Nanobody mutations against a bacterial DUF551 protein

The target is a DUF551 domain-containing protein from bacteria.

Target sequence: MTGERDTTMQTEWQPISTAPKDGTEFNAYRPDQGVFTCRHAHAEEFVAKDMNGDPVEEYPDFECWWHDRWGWLEGDETPTHWTPLPPAPEREGAG

Starting nanobody, numbered sequentially along the chain: EVQLVESGGGLVQPGGSLRLSCAASGRSIRLFNTGWYRQAPGKGRELVAGILAFSTITGYADSVKGRFTISRDNAKNTLYLQMNSLRPEDTAVYYCAFGIGPDWLDNEDDVDYWGQGTLVTVSS

In silico complex, binder last:
């Protein structure tokens, strides 16, 4: 019994629950937003100092999906599916 | 998209109090670093108070420490600024500001969403 579908031309979208959580960027999908670049992130990546410039002594233990323009995506904003980013072009073309 | 609506500004005597509100719609307030800026006549905007995303960590400009308190109500999706012991130099247009970037909103160029502003006048 094979776990793979036939070789249709369809992109292999996977449920977001299987997406990498190591910070690797991927294509994410949500029906109301379409396709966008996403990754997993930890809150401490983005918070280092308070308003006075002192190191933050306590970070929320928070990690979630992240988009560079929209920020954290949770609840209704969670992507439903993902697929790896396409590889870079095989070689830098003339252009 | 995020929309921010401020309210609560007005005319108050020195020593008085006001509470500003910033109602957010579109996205949950807890996702953002949030803060209040103010702009006095003839001056640039300055960050007065802020709260970091996903935390209760707050910060204040030295000029307002001990007099102003910033707070966030996630259930109402609203940011507040309680202003006590008001002084004439607190007269300004106050803006709520939300950002998705790192750290505090200490550079106005890093703010992603602004409210319309609400005028606070402190005058005897």
């Amino acid at each position: 019994m094979t776990g793979e579908r036939d070789t249709t031309m369809q992109t292999e979208w996977q449920p977001i629950s299987t997406a990498p959580k190591d910070g690797t960027e991927f294509n994410a999908y949500r029906p109301d937003q379409g396709v966008f670049t996403c990754r997993h992130a930890h809150a401490e990546e983005f918070v280092a100092k308070d308003m006075n410039g002192d190191p933050v002594e306590e970070y929320p233990d928070f990690e979630c999906w992240w988009h560079d323009r929209w920020g954290w995506l949770e609840g209704d904003e969670t992507p439903t599916h993902w697929t790896p980013l396409p590889p870079a072009p095989e070689r830098e073309g003339a252009g | 998209e995020v929309q921010l609506v401020e309210s609560g500004g007005g005319l108050v005597q020195p020593g008085g109090s006001l509470r500003l509100s910033c109602a957010a719609s579109g996205r949950s307030i807890r996702l953002f670093n949030t803060g209040w800026y103010r702009q006095a006549p003839g001056k640039g905007r300055e960050l007065v108070a802020g709260i970091l995303a996903f935390s209760t960590i707050t910060g204040y400009a030295d000029s307002v420490k001990g007099r102003f308190t910033i707070s966030r109500d996630n259930a109402k999706n609203t940011l507040y600024l309680q202003m006590n012991s008001l002084r004439p130099e607190d007269t300004a247009v106050y803006y709520c500001a939300f950002g998705i970037g790192p750290d505090w909103l200490d550079n106005e160029d890093d703010v992603d969403y602004w409210g319309q502003g609400t005028l606070v006048t402190v005058s005897s």

All structures and binding outcomes here come from computation, not measurement.

1. Looking at R27G, the predicted effect on binding is unfavorable. In the starting design, R27 of CDR1 forms a salt bridge with target E77, lies against target W70 and hydrogen-bonds to that tryptophan's backbone. Glycine has no side chain to do any of this, and the candidate cannot be placed reliably on the target. Arginine's reach and positive charge probably help anchor the loop. The starting design remains the current lead.

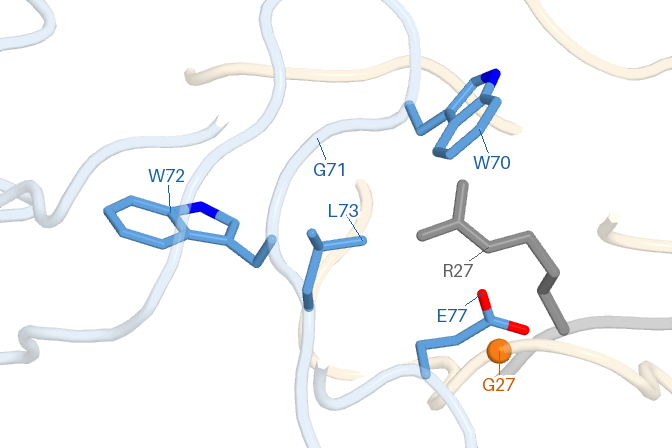
R27G beside target W70, W72 and E77, with the old side chain in gray, the new one in orange and target residues in blue. Dashes in these pictures mark polar contacts in a single prediction; the text counts only contacts that most of the models share.

2. As for G59R, the binder is expected to hold the target about as tightly as the current lead does. G59 in CDR2 only grazes target M51, whereas arginine reaches target E57 for a salt bridge. Binder I57 also gains contact with target E58, but binder L47, L52 and W104 lose target M51, V47 and D50, respectively. The gains and losses seem to cancel, and the mutation is not kept.

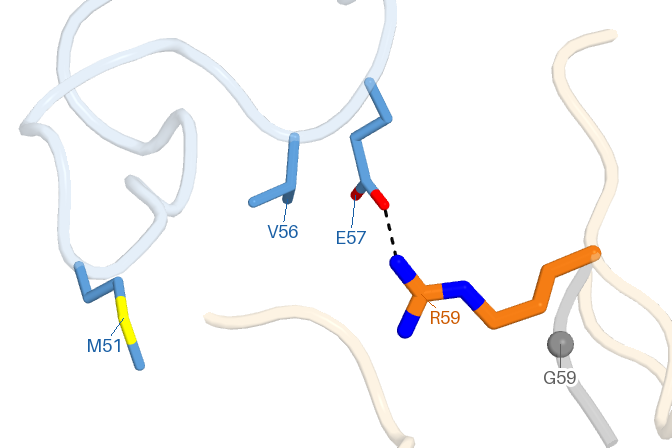
G59R with target M51, V56 and E57.

3. When you put R27Y into the binder, predicted affinity falls sharply. No trustworthy binding arrangement emerges, so tyrosine's contacts are unknown. Its ring offers bulk and a hydroxyl, but it cannot replace arginine's salt bridge with target E77. Taken with the glycine result, this suggests that the site favors a flexible, positive side chain over size alone. R27 stays.

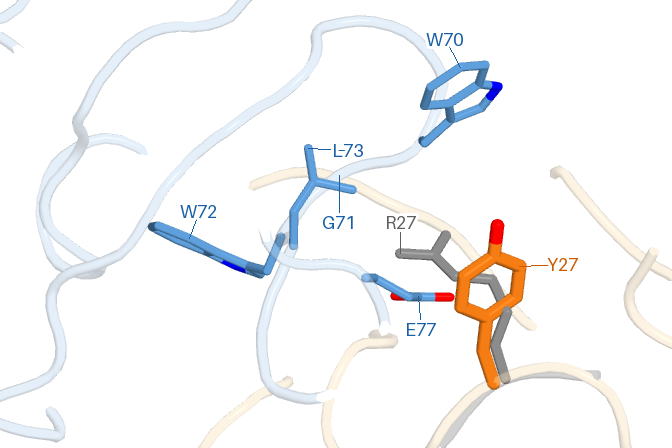
R27Y in an overlay of the two designs, with target W70, W72 and E77.

4. According to the prediction, the A53K candidate binds far worse than the current lead. A53 in CDR2 makes no consistent contact with the target, and the lysine version has no dependable placement, so contacts do not explain the drop. A long, charged side chain may simply not fit where a methyl group sits. Alanine is retained.

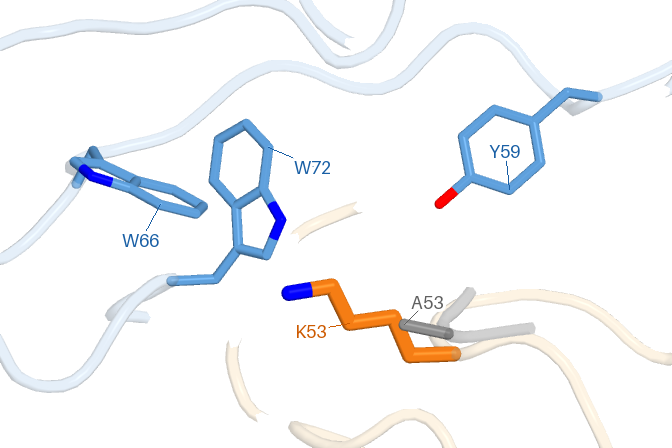
A53K with target Y59, W66 and W72.

5. The binder bearing G59W underperforms the current lead in predicted binding. Glycine's light touch on target M51 gives way to a complex too uncertain to interpret. Since arginine is tolerated at this CDR2 position, the difficulty may be tryptophan's broad, rigid ring, which cannot bend out of the way as a flexible chain can. G59 stays.

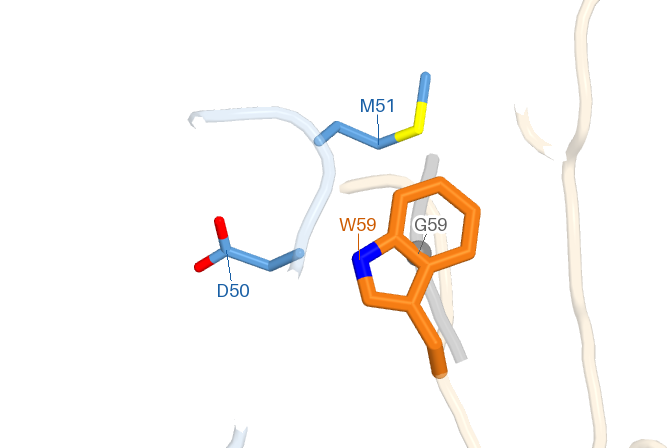
G59W with target D50 and M51.

6. Once D106T is made, the modelled interaction with the target is strengthened. D106 in CDR3 has no steady partner on the target, while threonine rests against target M51. Binder I57 and D103 also pick up target E58 and V47, respectively, although binder R27 stops packing against target W70 and binder I100 leaves target R69. An uncharged side chain with a methyl group plausibly suits methionine better than a carboxylate does. This candidate becomes the current lead.

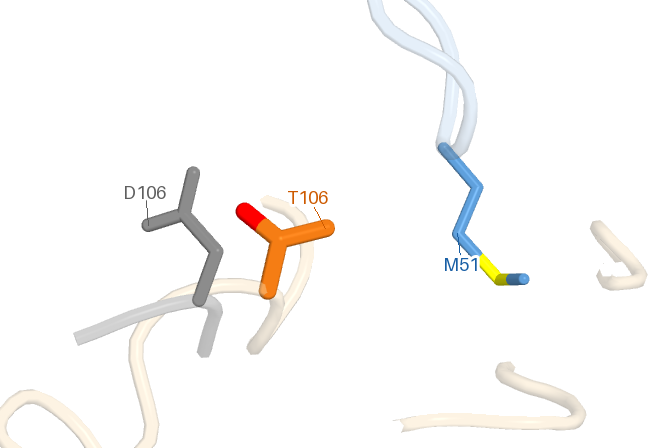
D106T with target M51.

7. For L31T, the computed verdict on binding is unfavorable. L31 in CDR1 lies against target W72, but threonine finds no lasting contact. The effect extends to CDR2, where binder L52 loses target P60 and binder I57 loses target E58 and P60. One reading is that a polar hydroxyl in this nonpolar position unsettles the way both loops sit. The mutation is dropped.

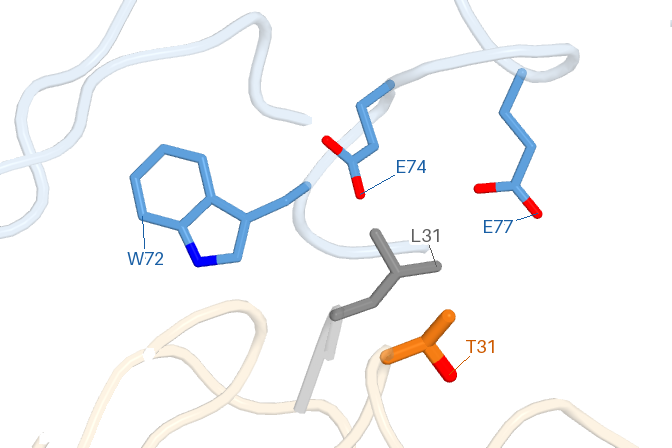
L31T with target W72, E74 and E77.

8. With F54N, the binder is predicted to hold the target more loosely. The ring of F54 in CDR2 touches target F62, W72 and E74, and asparagine keeps only F62. A small polar amide probably cannot replace the broad surface that lets phenylalanine meet both aromatic residues at once. The current lead keeps F54.

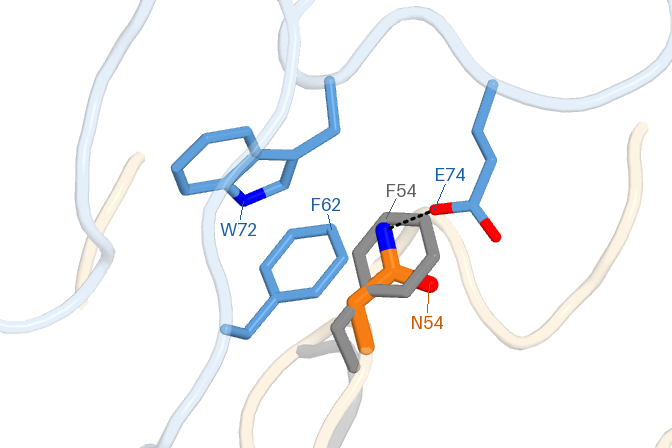
F54N with target F62, W72 and E74.

9. Putting D103Y into the binder lowers its expected affinity. In the current lead, D103 of CDR3 sits against target V47. Tyrosine might seem a better partner for valine, but the candidate settles into no reliable pose, leaving the cause unclear. The large ring could crowd the loop, or aspartate could be supporting the loop's shape. D103 is retained.

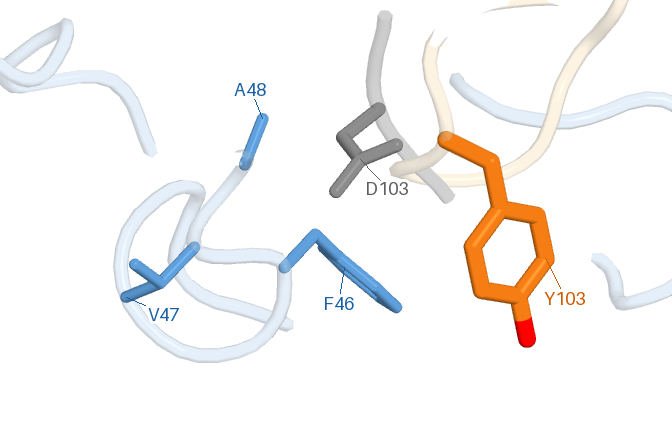
D103Y with target F46, V47 and A48.

10. The prediction has the I57Y candidate binding worse than the current lead. I57 in CDR2 lies along target E58, Y59 and P60. Tyrosine, though larger, touches only P60, and binder L31 also comes away from target W72. The compact, branched isoleucine appears to follow this target loop better than a flat ring does, and it stays.

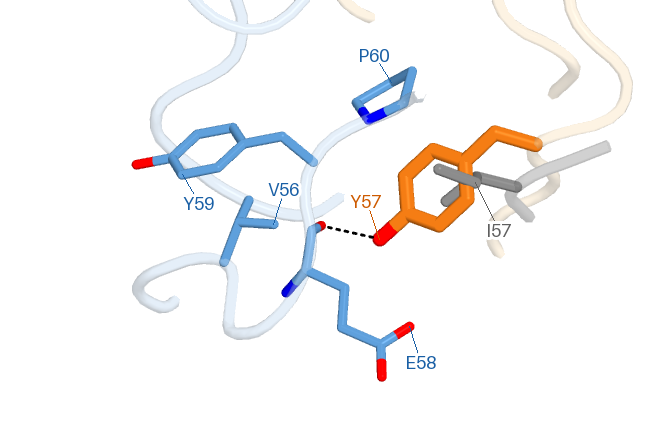
I57Y with target V56, E58, Y59 and P60.

11. The binder carrying P102L outperforms the current lead in modelled binding. P102 in CDR3 merely brushes target F46 and V47, whereas leucine nestles among target A43, in a helix, and F46, P60 and F62, in loops. Next door, binder G101 gains a backbone hydrogen bond to target W72. Binder R27 and I100 recover their packing against target W70 and R69, respectively, while binder L52 and D103 let go of target V47. Leucine probably fills a hydrophobic patch that proline cannot reach, and removing proline's ring may also let the backbone adjust. P102L joins D106T in the current lead.

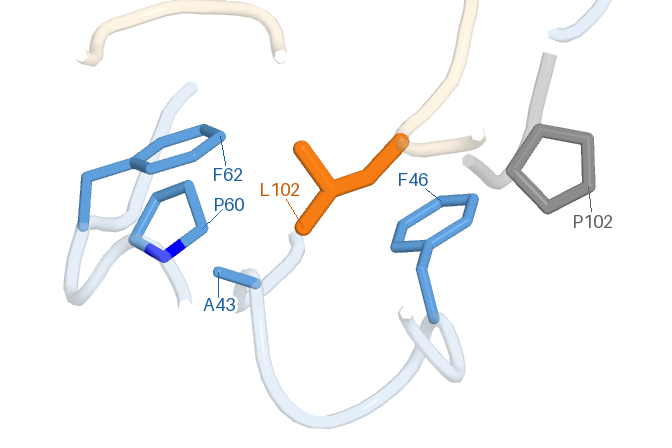
P102L in an overlay of the two designs, with target A43, F46, P60 and F62.

12. Once I100P is made, the predicted interaction is severely undermined. I100 in CDR3 rests against target W66, R69 and G71, and with proline there the binder has no convincing placement. Proline shortens the side chain's reach and restricts the backbone, and either could be costly beside the hydrogen bond made by binder G101. The current lead is unchanged.

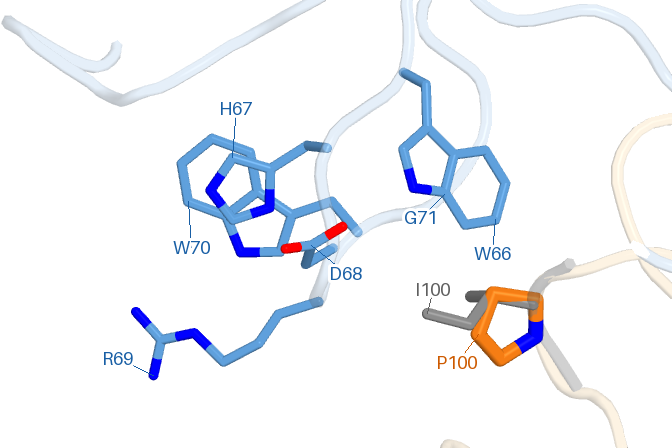
I100P with target W66, R69, W70 and G71.

13. Looking at L31V, the predicted verdict on binding is favorable. Leucine at this CDR1 position now touches target W72 and E74, and valine keeps only E74, so the contacts do not account for the gain. Valine resembles threonine in shape but has a methyl in place of the hydroxyl. Their opposite outcomes suggest a preference for a compact, nonpolar residue, although the two are tested on different leads. L31V is carried forward.

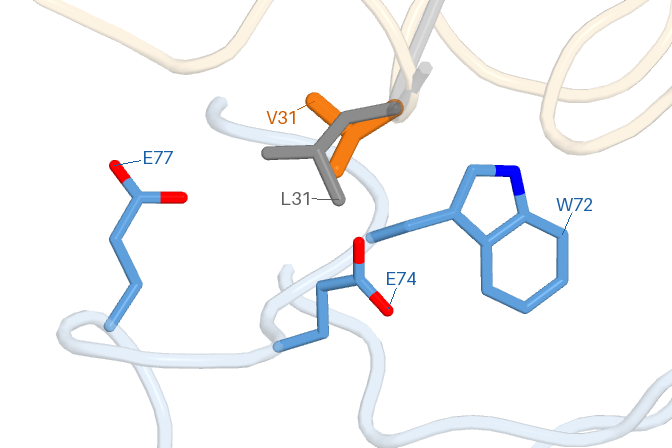
L31V with target W72, E74 and E77.

14. As for L102I, the binder is expected to grip the target far more loosely. Isoleucine keeps target F46 but trades target A43, P60 and F62 for V47, A48 and W72. Binder G101 loses its hydrogen bond to target W72 and binder L52 loses target P60, while binder I100 gains target W70. The two isomers are similarly hydrophobic, so shape is the likely cause: branching next to the backbone seems to steer the side chain away from the patch that leucine fills. L102 stays.

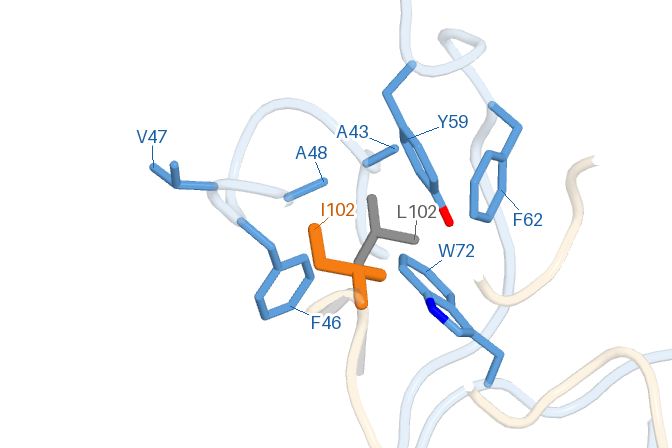
L102I with target A43, F46, V47, A48, F62 and W72.

15. When G50N goes into the binder, computed affinity falls steeply. At this CDR2 position, glycine and asparagine alike only skim target M51. The differences lie elsewhere: binder L52 and L102 both lose target P60, and binder G101 loses its hydrogen bond to target W72, although binder I100 gains target W70. Adding a side chain here may displace the neighboring binder loops. G50 is retained.

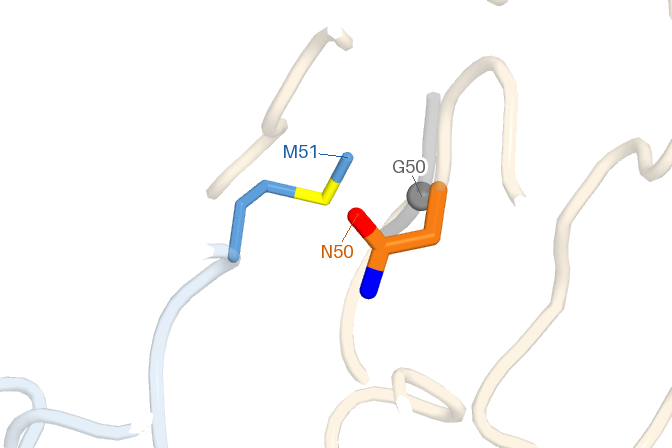
G50N with target M51.

16. According to the prediction, I100P, now made alongside V31, binds far worse than the current lead. Proline touches target W70 in place of isoleucine's partners W66, R69 and G71, and binder R27 no longer packs against that W70. Binder L52 gains target V47, and binder Y60 gains a backbone hydrogen bond to target N52, but these apparently do not compensate. A large loss on both backgrounds supports a need for isoleucine's reach or backbone freedom. The mutation is dropped.

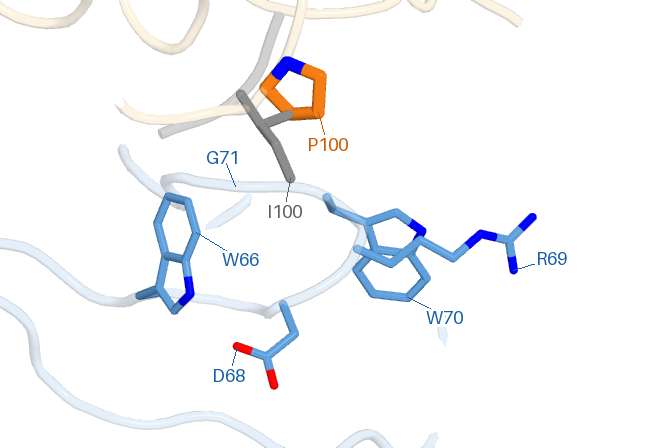
I100P with target W66, D68, R69, W70 and G71.

The best design overall is L31V/P102L/D106T. It is predicted to bind far better than the starting nanobody, with moderate confidence in its modelled interface.

Final sequence: EVQLVESGGGLVQPGGSLRLSCAASGRSIRVFNTGWYRQAPGKGRELVAGILAFSTITGYADSVKGRFTISRDNAKNTLYLQMNSLRPEDTAVYYCAFGIGLDWLTNEDDVDYWGQGTLVTVSS

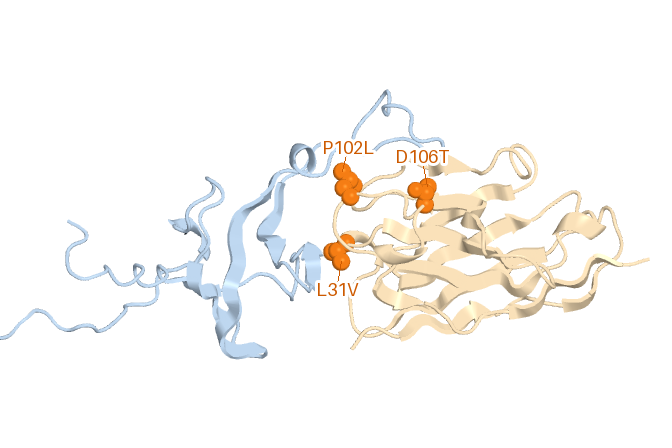
The whole final complex, with the target in pale blue, the binder in pale orange and the side chains that differ from the start as orange spheres.

Against this target, the predictions favor closely fitted nonpolar side chains supported by positive charges. In CDR3, they favor leucine at 102 for the patch of target A43, F46, P60 and F62, isoleucine at 100 against target W66, R69 and G71, and a backbone at 101 placed to hydrogen-bond with target W72. Uncharged T106 joins binder W104 and framework L47 around target M51.

In CDR1, the favored design pairs R27 and R30 with target E77 and E74, respectively, and has a small, nonpolar valine at 31. In CDR2, it keeps aromatic F54 against target F62 and W72, and branched I57 along target E58 to P60. Binder R30, L47, G101 and W104 are never mutated, so their roles rest on modelled contacts alone.

On the binder, the predictions disfavor giving up arginine at 27, polar replacements at 31 and 54, proline at 100 and isoleucine at 102. They also disfavor large rings at 57, 59 and 103, and bigger, polar side chains at 50 and 53, where small residues appear to matter despite making little contact with the target.